Side-chain substitutions in a minibinder against an interleukin

A tryptophan on one of the target's helices is the landmark of this site, followed along the helix by small, nonpolar and acidic residues. The target is a mammalian interleukin, and the binder is a helical protein of 66 residues.

Target sequence: MWLLWAVLALAHSVGGPGPPSCPWEPFAGLVAVMEDLGSRNDGTLYTPDSLSVCPKEVLHCFVLELSVIGYEEGPLTGRTVNRLKRSLEQLATHLWGPRGGAASGPCPLCEGHPERPVPQFLAKLLELLQVACAGAHRAG

Starting binder: QDQLFEFAKFLASYIAARMGKSVDPEEVAKEAKKKFEKYIKETGEDDEVKAVMKLVKIIKEIIKEQ

In silico complex, binder last:
């Protein structure tokens, strides 16, 4: 079962004309970073587990940790990471706008989230983006 | 609505640009979807990350043949 397709298909198919669709670019960028890194991932990154309480703040934490990856890799991966970071900022605006995405409880500092190996960090980001895109169509 | 095809088409365009190649994304996506579906049927792969990485590999191989 493909969570990526299932989530985005639900966002498009849930009965309303013109539901909001998430752009593919952050997904393509994230997949490209995953492919660039392959099995050569040393170290850990602070990895939030959910967007539900602090959606904007958590996404910002992911963006900060992506900079660590970009710093450690070569120029091609660094450019892909920068493009990904911008696409995530654009996605946040698309999903929540200026008034949406407010925290519904206390938000840990980015360093307060669990540390996970880089592959788990990237996989968690992929999961959370899919969940966020599914949630966005229901808000409209 | 063929979401695998649409994602493969976008991904083909994205990957080709990174490789410095010019391709027809629709043609790449058609071939990639066919090969990917065969891979899934033959292996039963159910890990999303592993499967997406295979889709990327398939697309890269197709682009190299262009």
């Amino acid at each position: 079962m493909w969570l990526l397709w299932a989530v985005l298909a639900l966002a498009h198919s849930v009965g309303g004309p013109g539901p909001p669709s998430c752009p593919w670019e952050p997904f393509a960028g994230l997949v490209a970073v995953m492919e660039d890194l392959g099995s050569r991932n040393d170290g850990t990154l602070y990895t939030p587990d959910s967007l539900s309480v602090c959606p904007k703040e958590v996404l910002h934490c992911f963006v900060l940790e992506l900079s660590v990856i970009g710093y450690e890799e070569g120029p091609l991966t660094g450019r892909t990471v920068n493009r990904l970071k911008r696409s995530l900022e654009q996605l946040a605006t698309h999903l929540w706008g200026p008034r949406g995405g407010a925290a519904s409880g206390p938000c840990p500092l980015c360093e307060g989230h669990p540390e996970r190996p880089v592959p788990q960090f990237l996989a968690k980001l992929l999961e959370l983006l899919q969940v966020a895109c599914a949630g966005a169509h229901r808000a409209g | 609505q063929d979401q695998l095809f649409e994602f493969a088409k976008f991904l083909a365009s994205y990957i080709a640009a990174r490789m410095g190649k010019s391709v027809d994304p629709e043609e790449v996506a058609k071939e990639a979807k066919k090969k990917f579906e065969k891979y899934i049927k033959e292996t039963g792969e159910d890990d999303e990350v592993k499967a997406v990485m295979k889709l990327v590999k398939i697309i890269k191989e197709i682009i190299k043949e262009q």

Every structure here, and every gain, loss or tie, is computed rather than measured.

Initially, binder helix 1 lies across the target's W24, A28 and A32, while helix 3 meets the target's V31, M34 and E35. Each step makes substitutions in the template, the best binder so far.

Step 1. E48K+K60R is predicted to destabilize the complex greatly. In the template, binder E48 hydrogen-bonds to target Q130, and binder K60 forms a salt bridge with target E35. The charge reversal at 48 is the more drastic change, but the variant has no reliable pose to show which matters.

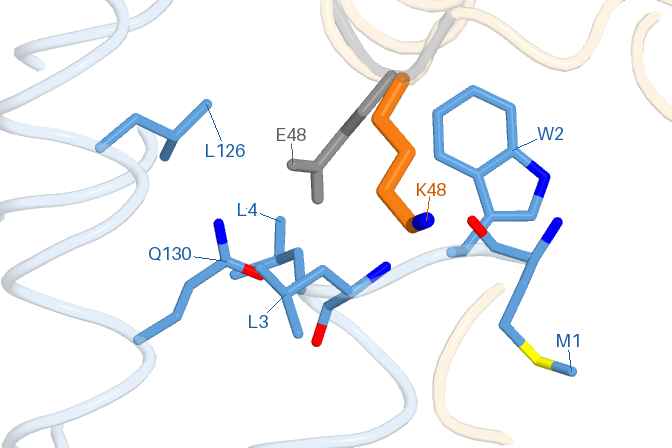
E48K laid onto the template's pose near target L4 and Q130, with the old side chain gray, the new one orange and target residues blue. The close-ups each come from a single predicted structure, whose polar contacts are dashed; some don't hold up in repeat predictions, and the text doesn't count them.

Step 2. For E48L+M53F, predicted binding is much lower. Leucine cannot hydrogen-bond to target Q130, and a rigid ring replaces the flexible methionine lying against target V31, M34 and E35. Either could be costly, and the binder's placement becomes uncertain.

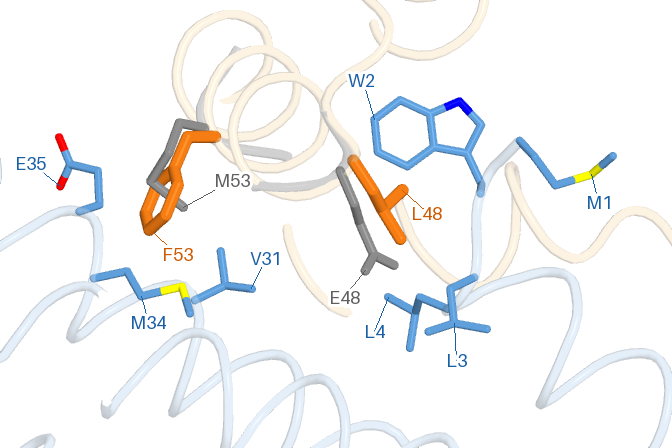
E48L+M53F laid onto the template's pose, with target L4, V31, M34 and E35.

Step 3. With R18F+V52S, modelled affinity is greatly diminished. Binder R18 touches target A32, pairs with D36 and hydrogen-bonds to T80, while binder V52 covers target V31. Phenylalanine may fit poorly, and serine offers V31 little nonpolar surface, though no dependable pose confirms either idea.

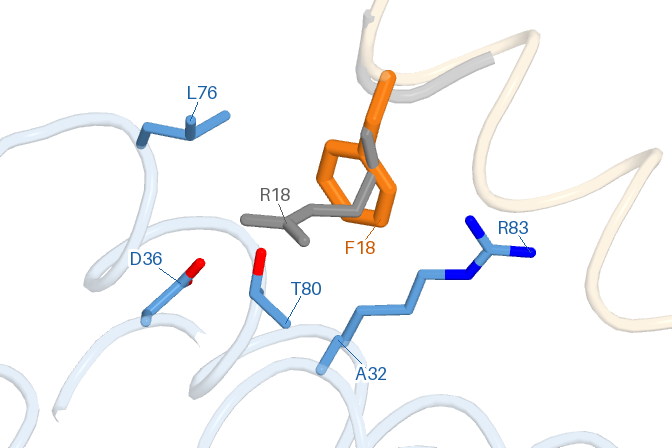
R18F laid onto the template's pose, with target A32, D36 and T80.

Step 4. The D47M+M53W change seems to hurt predicted binding badly, leaving the binding mode unresolved. Binder D47 is a loop residue without a steady target contact, so suspicion falls on the tryptophan, which may be too bulky beside target V31, M34 and E35.

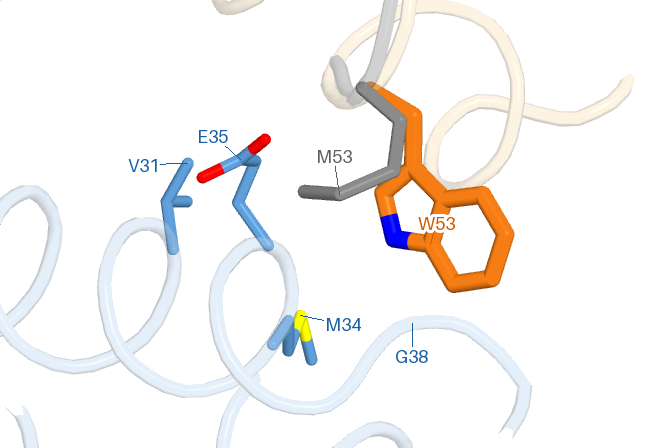
M53W laid onto the template's pose, with target V31, M34 and E35.

Step 5. If the binder undergoes F10I+V52L, the complex is expected to form more readily. I10 keeps the phenylalanine's contacts with target W24, E25 and A28, and the longer L52 reaches target L4 as well as V31. The pose shifts, bringing binder F7 and L11 against V31 and letting binder Q3 hydrogen-bond to W24. The pair may seat the helices more snugly, and both substitutions enter the template.

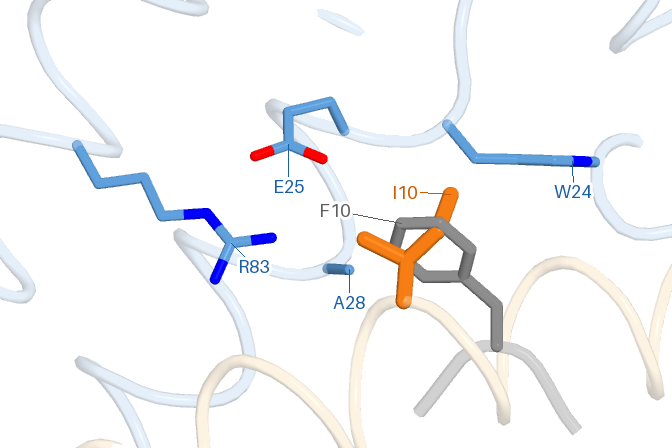
F10I with target W24, E25 and A28.

Step 6. Where Y14H+D46G is made, computed affinity slips. Histidine keeps the tyrosine's hydrogen bond to target E25 and its contacts with A28, G29 and R83, but no longer reaches A32 or T80. G46 gives up a loop contact with target W2. Lost surface coverage plausibly outweighs a new salt bridge between binder K60 and target D36.

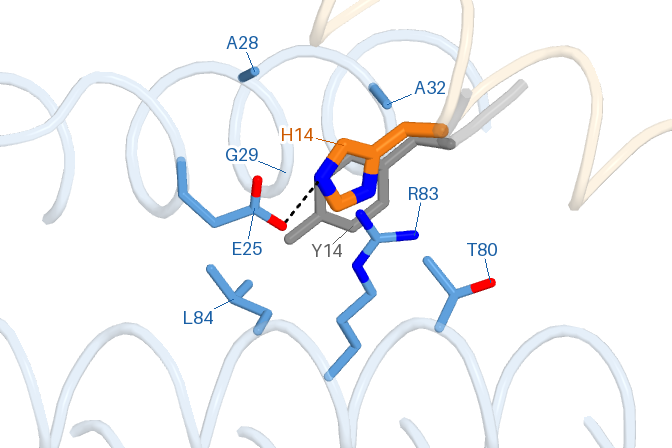
Y14H with target E25, A28, G29, A32, T80 and R83.

Step 7. L11M+M53F is predicted to destabilize the complex. M11 meets the same target residues as leucine, A28, V31 and A32. F53 stays on target E35 and trades M34 for V31, which binder F7 no longer touches. These modest rearrangements do not clearly explain the decline.

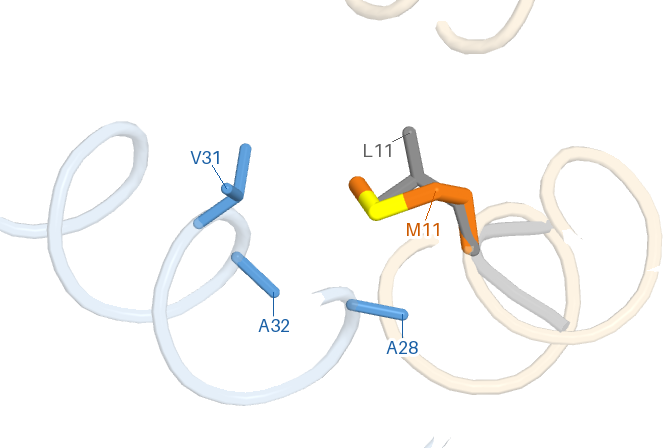
L11M with target A28, V31 and A32.

Step 8. For A17D+R18L, predicted binding is higher. Binder A17 only grazes target L76, whereas D17 forms a salt bridge with target R83. R18, which by now just rests against target D36, gives way to a leucine touching A32, D36, T77 and T80. Binder Y14 also reaches target L84, although F7 and L52 shed some contacts. Charge pairing and closer nonpolar packing may both contribute, and both substitutions join the template.

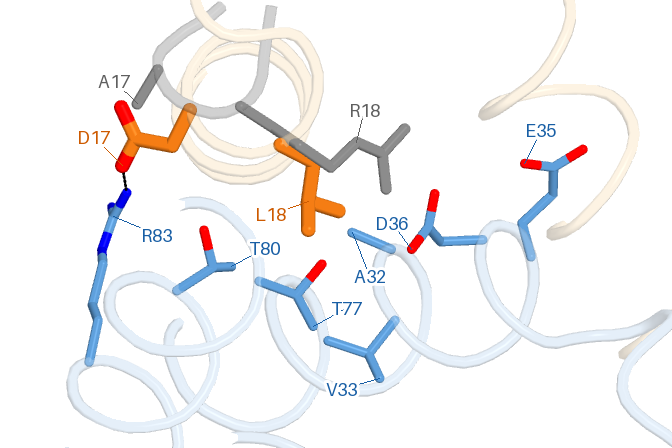
A17D+R18L with target A32, D36, T77, T80 and R83.

Step 9. With Q3D+Y14E, modelled affinity falls far below the template's. D3 loses the hydrogen bond to target W24 and the contact with P19. E14 forms a salt bridge with target R83 and still touches G29, but abandons E25, A28, T80 and L84. The pose shifts, and binder S13 loses its hydrogen bond to R83. A charge pair appears to be a poor substitute for the ring's broad contact.

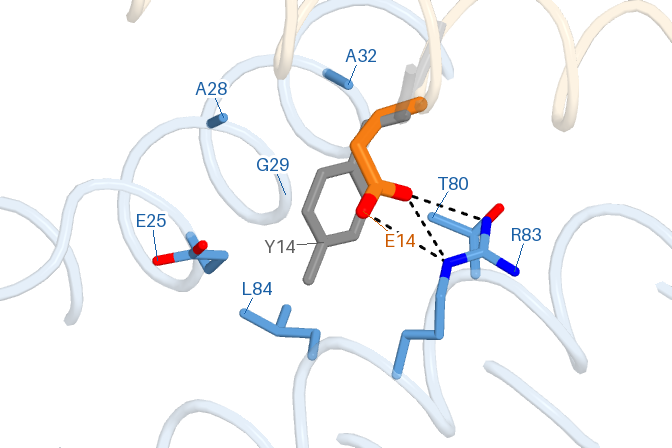
Y14E with target E25, A28, G29, T80, R83 and L84.

Step 10. The Y14F+M19L change seems to do little to predicted binding. F14 preserves the ring's packing but lacks the hydrogen bond to target E25, and residue 19 remains at the fringe of target L76. The ring therefore appears to matter more than the hydroxyl, although new contacts elsewhere, including binder K60 pairing with target D36, could mask a loss. The template stays as it is.

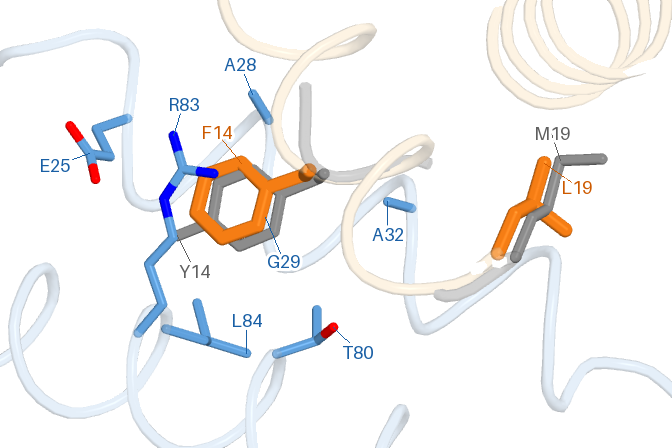
Y14F+M19L with target E25, A28, G29, T80, R83 and L84.

Step 11. If the binder undergoes Y14S+M53H, the complex is expected to form far less readily. Serine only brushes target G29, A32, T80 and R83. H53 adds a hydrogen bond to target E35, but binder K60 loses its salt bridge there and binder S13 its bond to R83. Removing the ring at 14 probably leaves much of this patch uncovered.

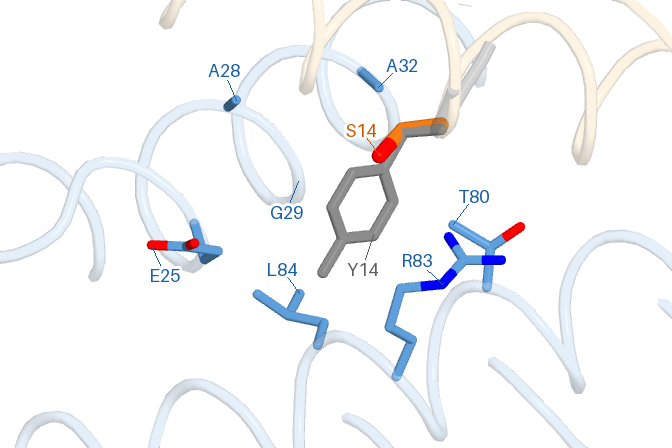
Y14S with target G29, A32, T80 and R83.

Step 12. Where L11W+G20I is made, computed affinity drops steeply, and no credible pose emerges. Tryptophan may overfill the space that leucine occupies against target A28, V31 and A32. Binder G20 hardly reaches target L76, but a branched residue there could strain the loop.

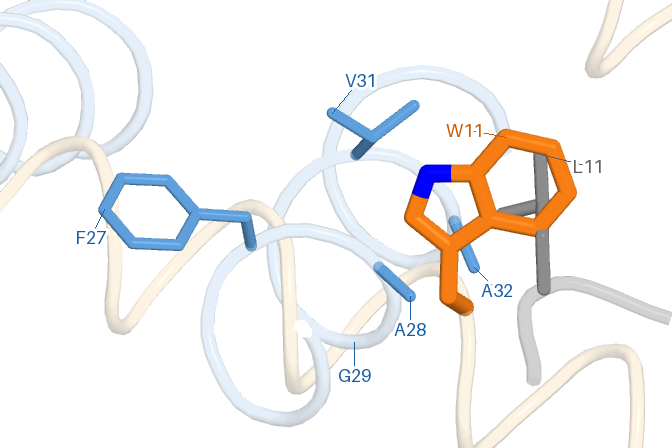
L11W laid onto the template's pose, with target A28, V31 and A32.

Step 13. E6K+D17Y is predicted to destabilize the complex severely. Binder E6 is only at the margin of target W24, whereas D17 pairs with target R83. Tyrosine removes that charge and adds bulk, a plausible cost, but the variant cannot be placed well enough to tell.

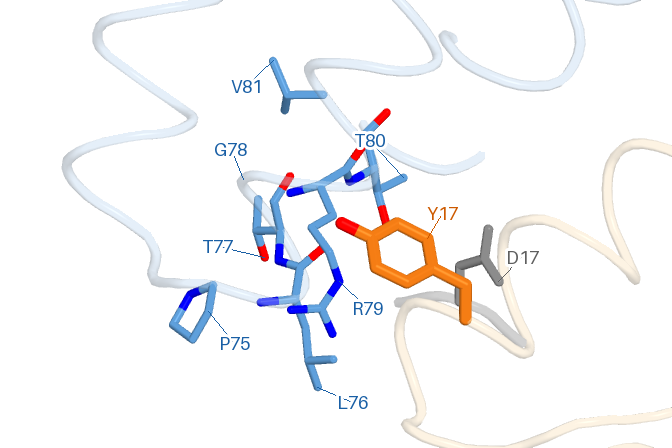
D17Y laid onto the template's pose, with target L76, T77 and T80.

Step 14. For Q3L+E48S, predicted binding is lower. L3 still touches target P19 and W24 but cannot hydrogen-bond to the tryptophan, and binder I10 loses contact with it too. Residue 48 is peripheral before and after, so a looser hold on W24 is the likelier explanation.

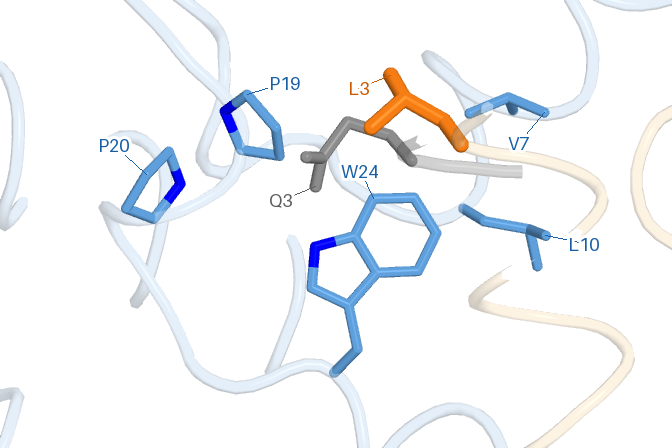
Q3L with target P19 and W24.

Step 15. With L11K+K57Y, modelled affinity is sharply diminished and the pose is undetermined. Binder K57 only skims target E35. Lysine at 11, however, would put a charge against the nonpolar A28, V31 and A32 of the target, probably at a high cost in lost hydration.

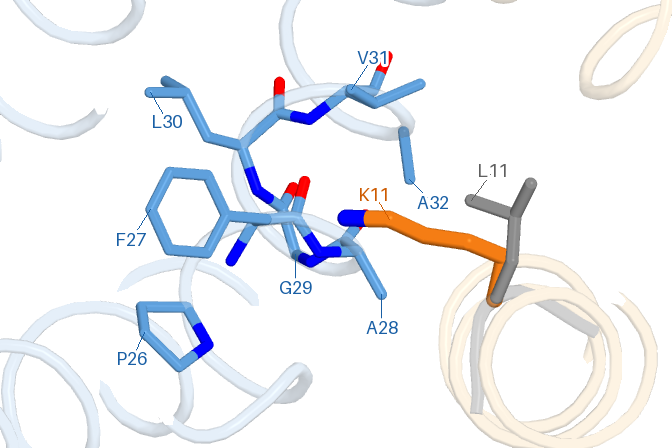
L11K laid onto the template's pose, with target A28, V31 and A32.

Step 16. The L11M+D17F change seems to hurt predicted binding greatly, with no trustworthy pose. Methionine covers target A28, V31 and A32 in step 7, where the decline is milder. This hints that exchanging the partner of target R83 for a bulky ring adds to the damage, though the templates differ.

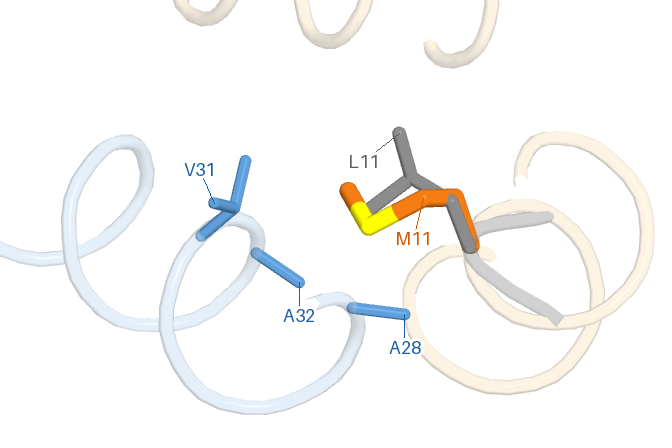
L11M laid onto the template's pose, with target A28, V31 and A32.

Step 17. If the binder undergoes Y14T+D17M, the complex is expected to form much less readily. Threonine is probably too short to span the target from E25 to L84, and methionine cannot form a salt bridge with R83. Without a settled pose, these effects cannot be separated.

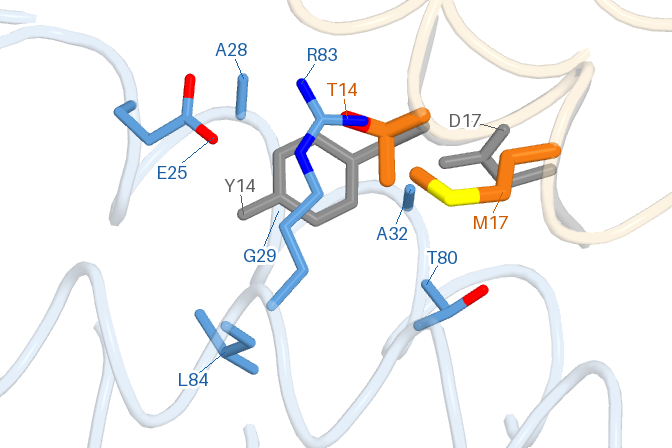
Y14T+D17M laid onto the template's pose, with target E25, A28, T80, R83 and L84.

The best design is the template from step 8, carrying F10I+A17D+R18L+V52L. Its interface is modelled with confidence, and it is predicted to bind far better than the starting design.

Final binder: QDQLFEFAKILASYIADLMGKSVDPEEVAKEAKKKFEKYIKETGEDDEVKALMKLVKIIKEIIKEQ

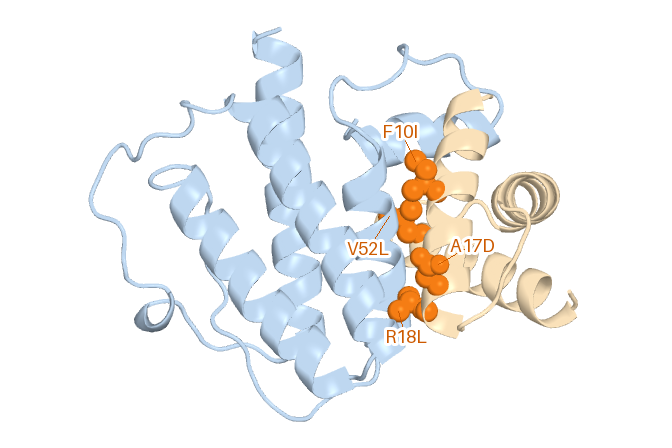
The whole final complex, with the target pale blue, the binder pale orange and the side chains that differ from the start as orange spheres.

The predictions favor a largely nonpolar face on binder helix 1, with polar partners at its edges. Position 14 calls for a broad aromatic ring, tyrosine or phenylalanine, over target A28, G29, T80 and R83. Medium aliphatic residues suit the surrounding surface: I10 by target W24, L11 by A28 and V31, L18 by A32 and T80, and, on helix 3, L52 by V31. At the edges, the favored design has Q3 hydrogen-bonded to target W24, S13 and D17 engaging target R83, and K60 paired with target E35, against which binder M53 and V56 also lie.

The predictions disfavor small or acidic residues at binder position 14, charge or extra bulk at 11, large uncharged residues at 17 and rings at 53. Because every substitution is tested alongside another, these preferences are inferences from pairs.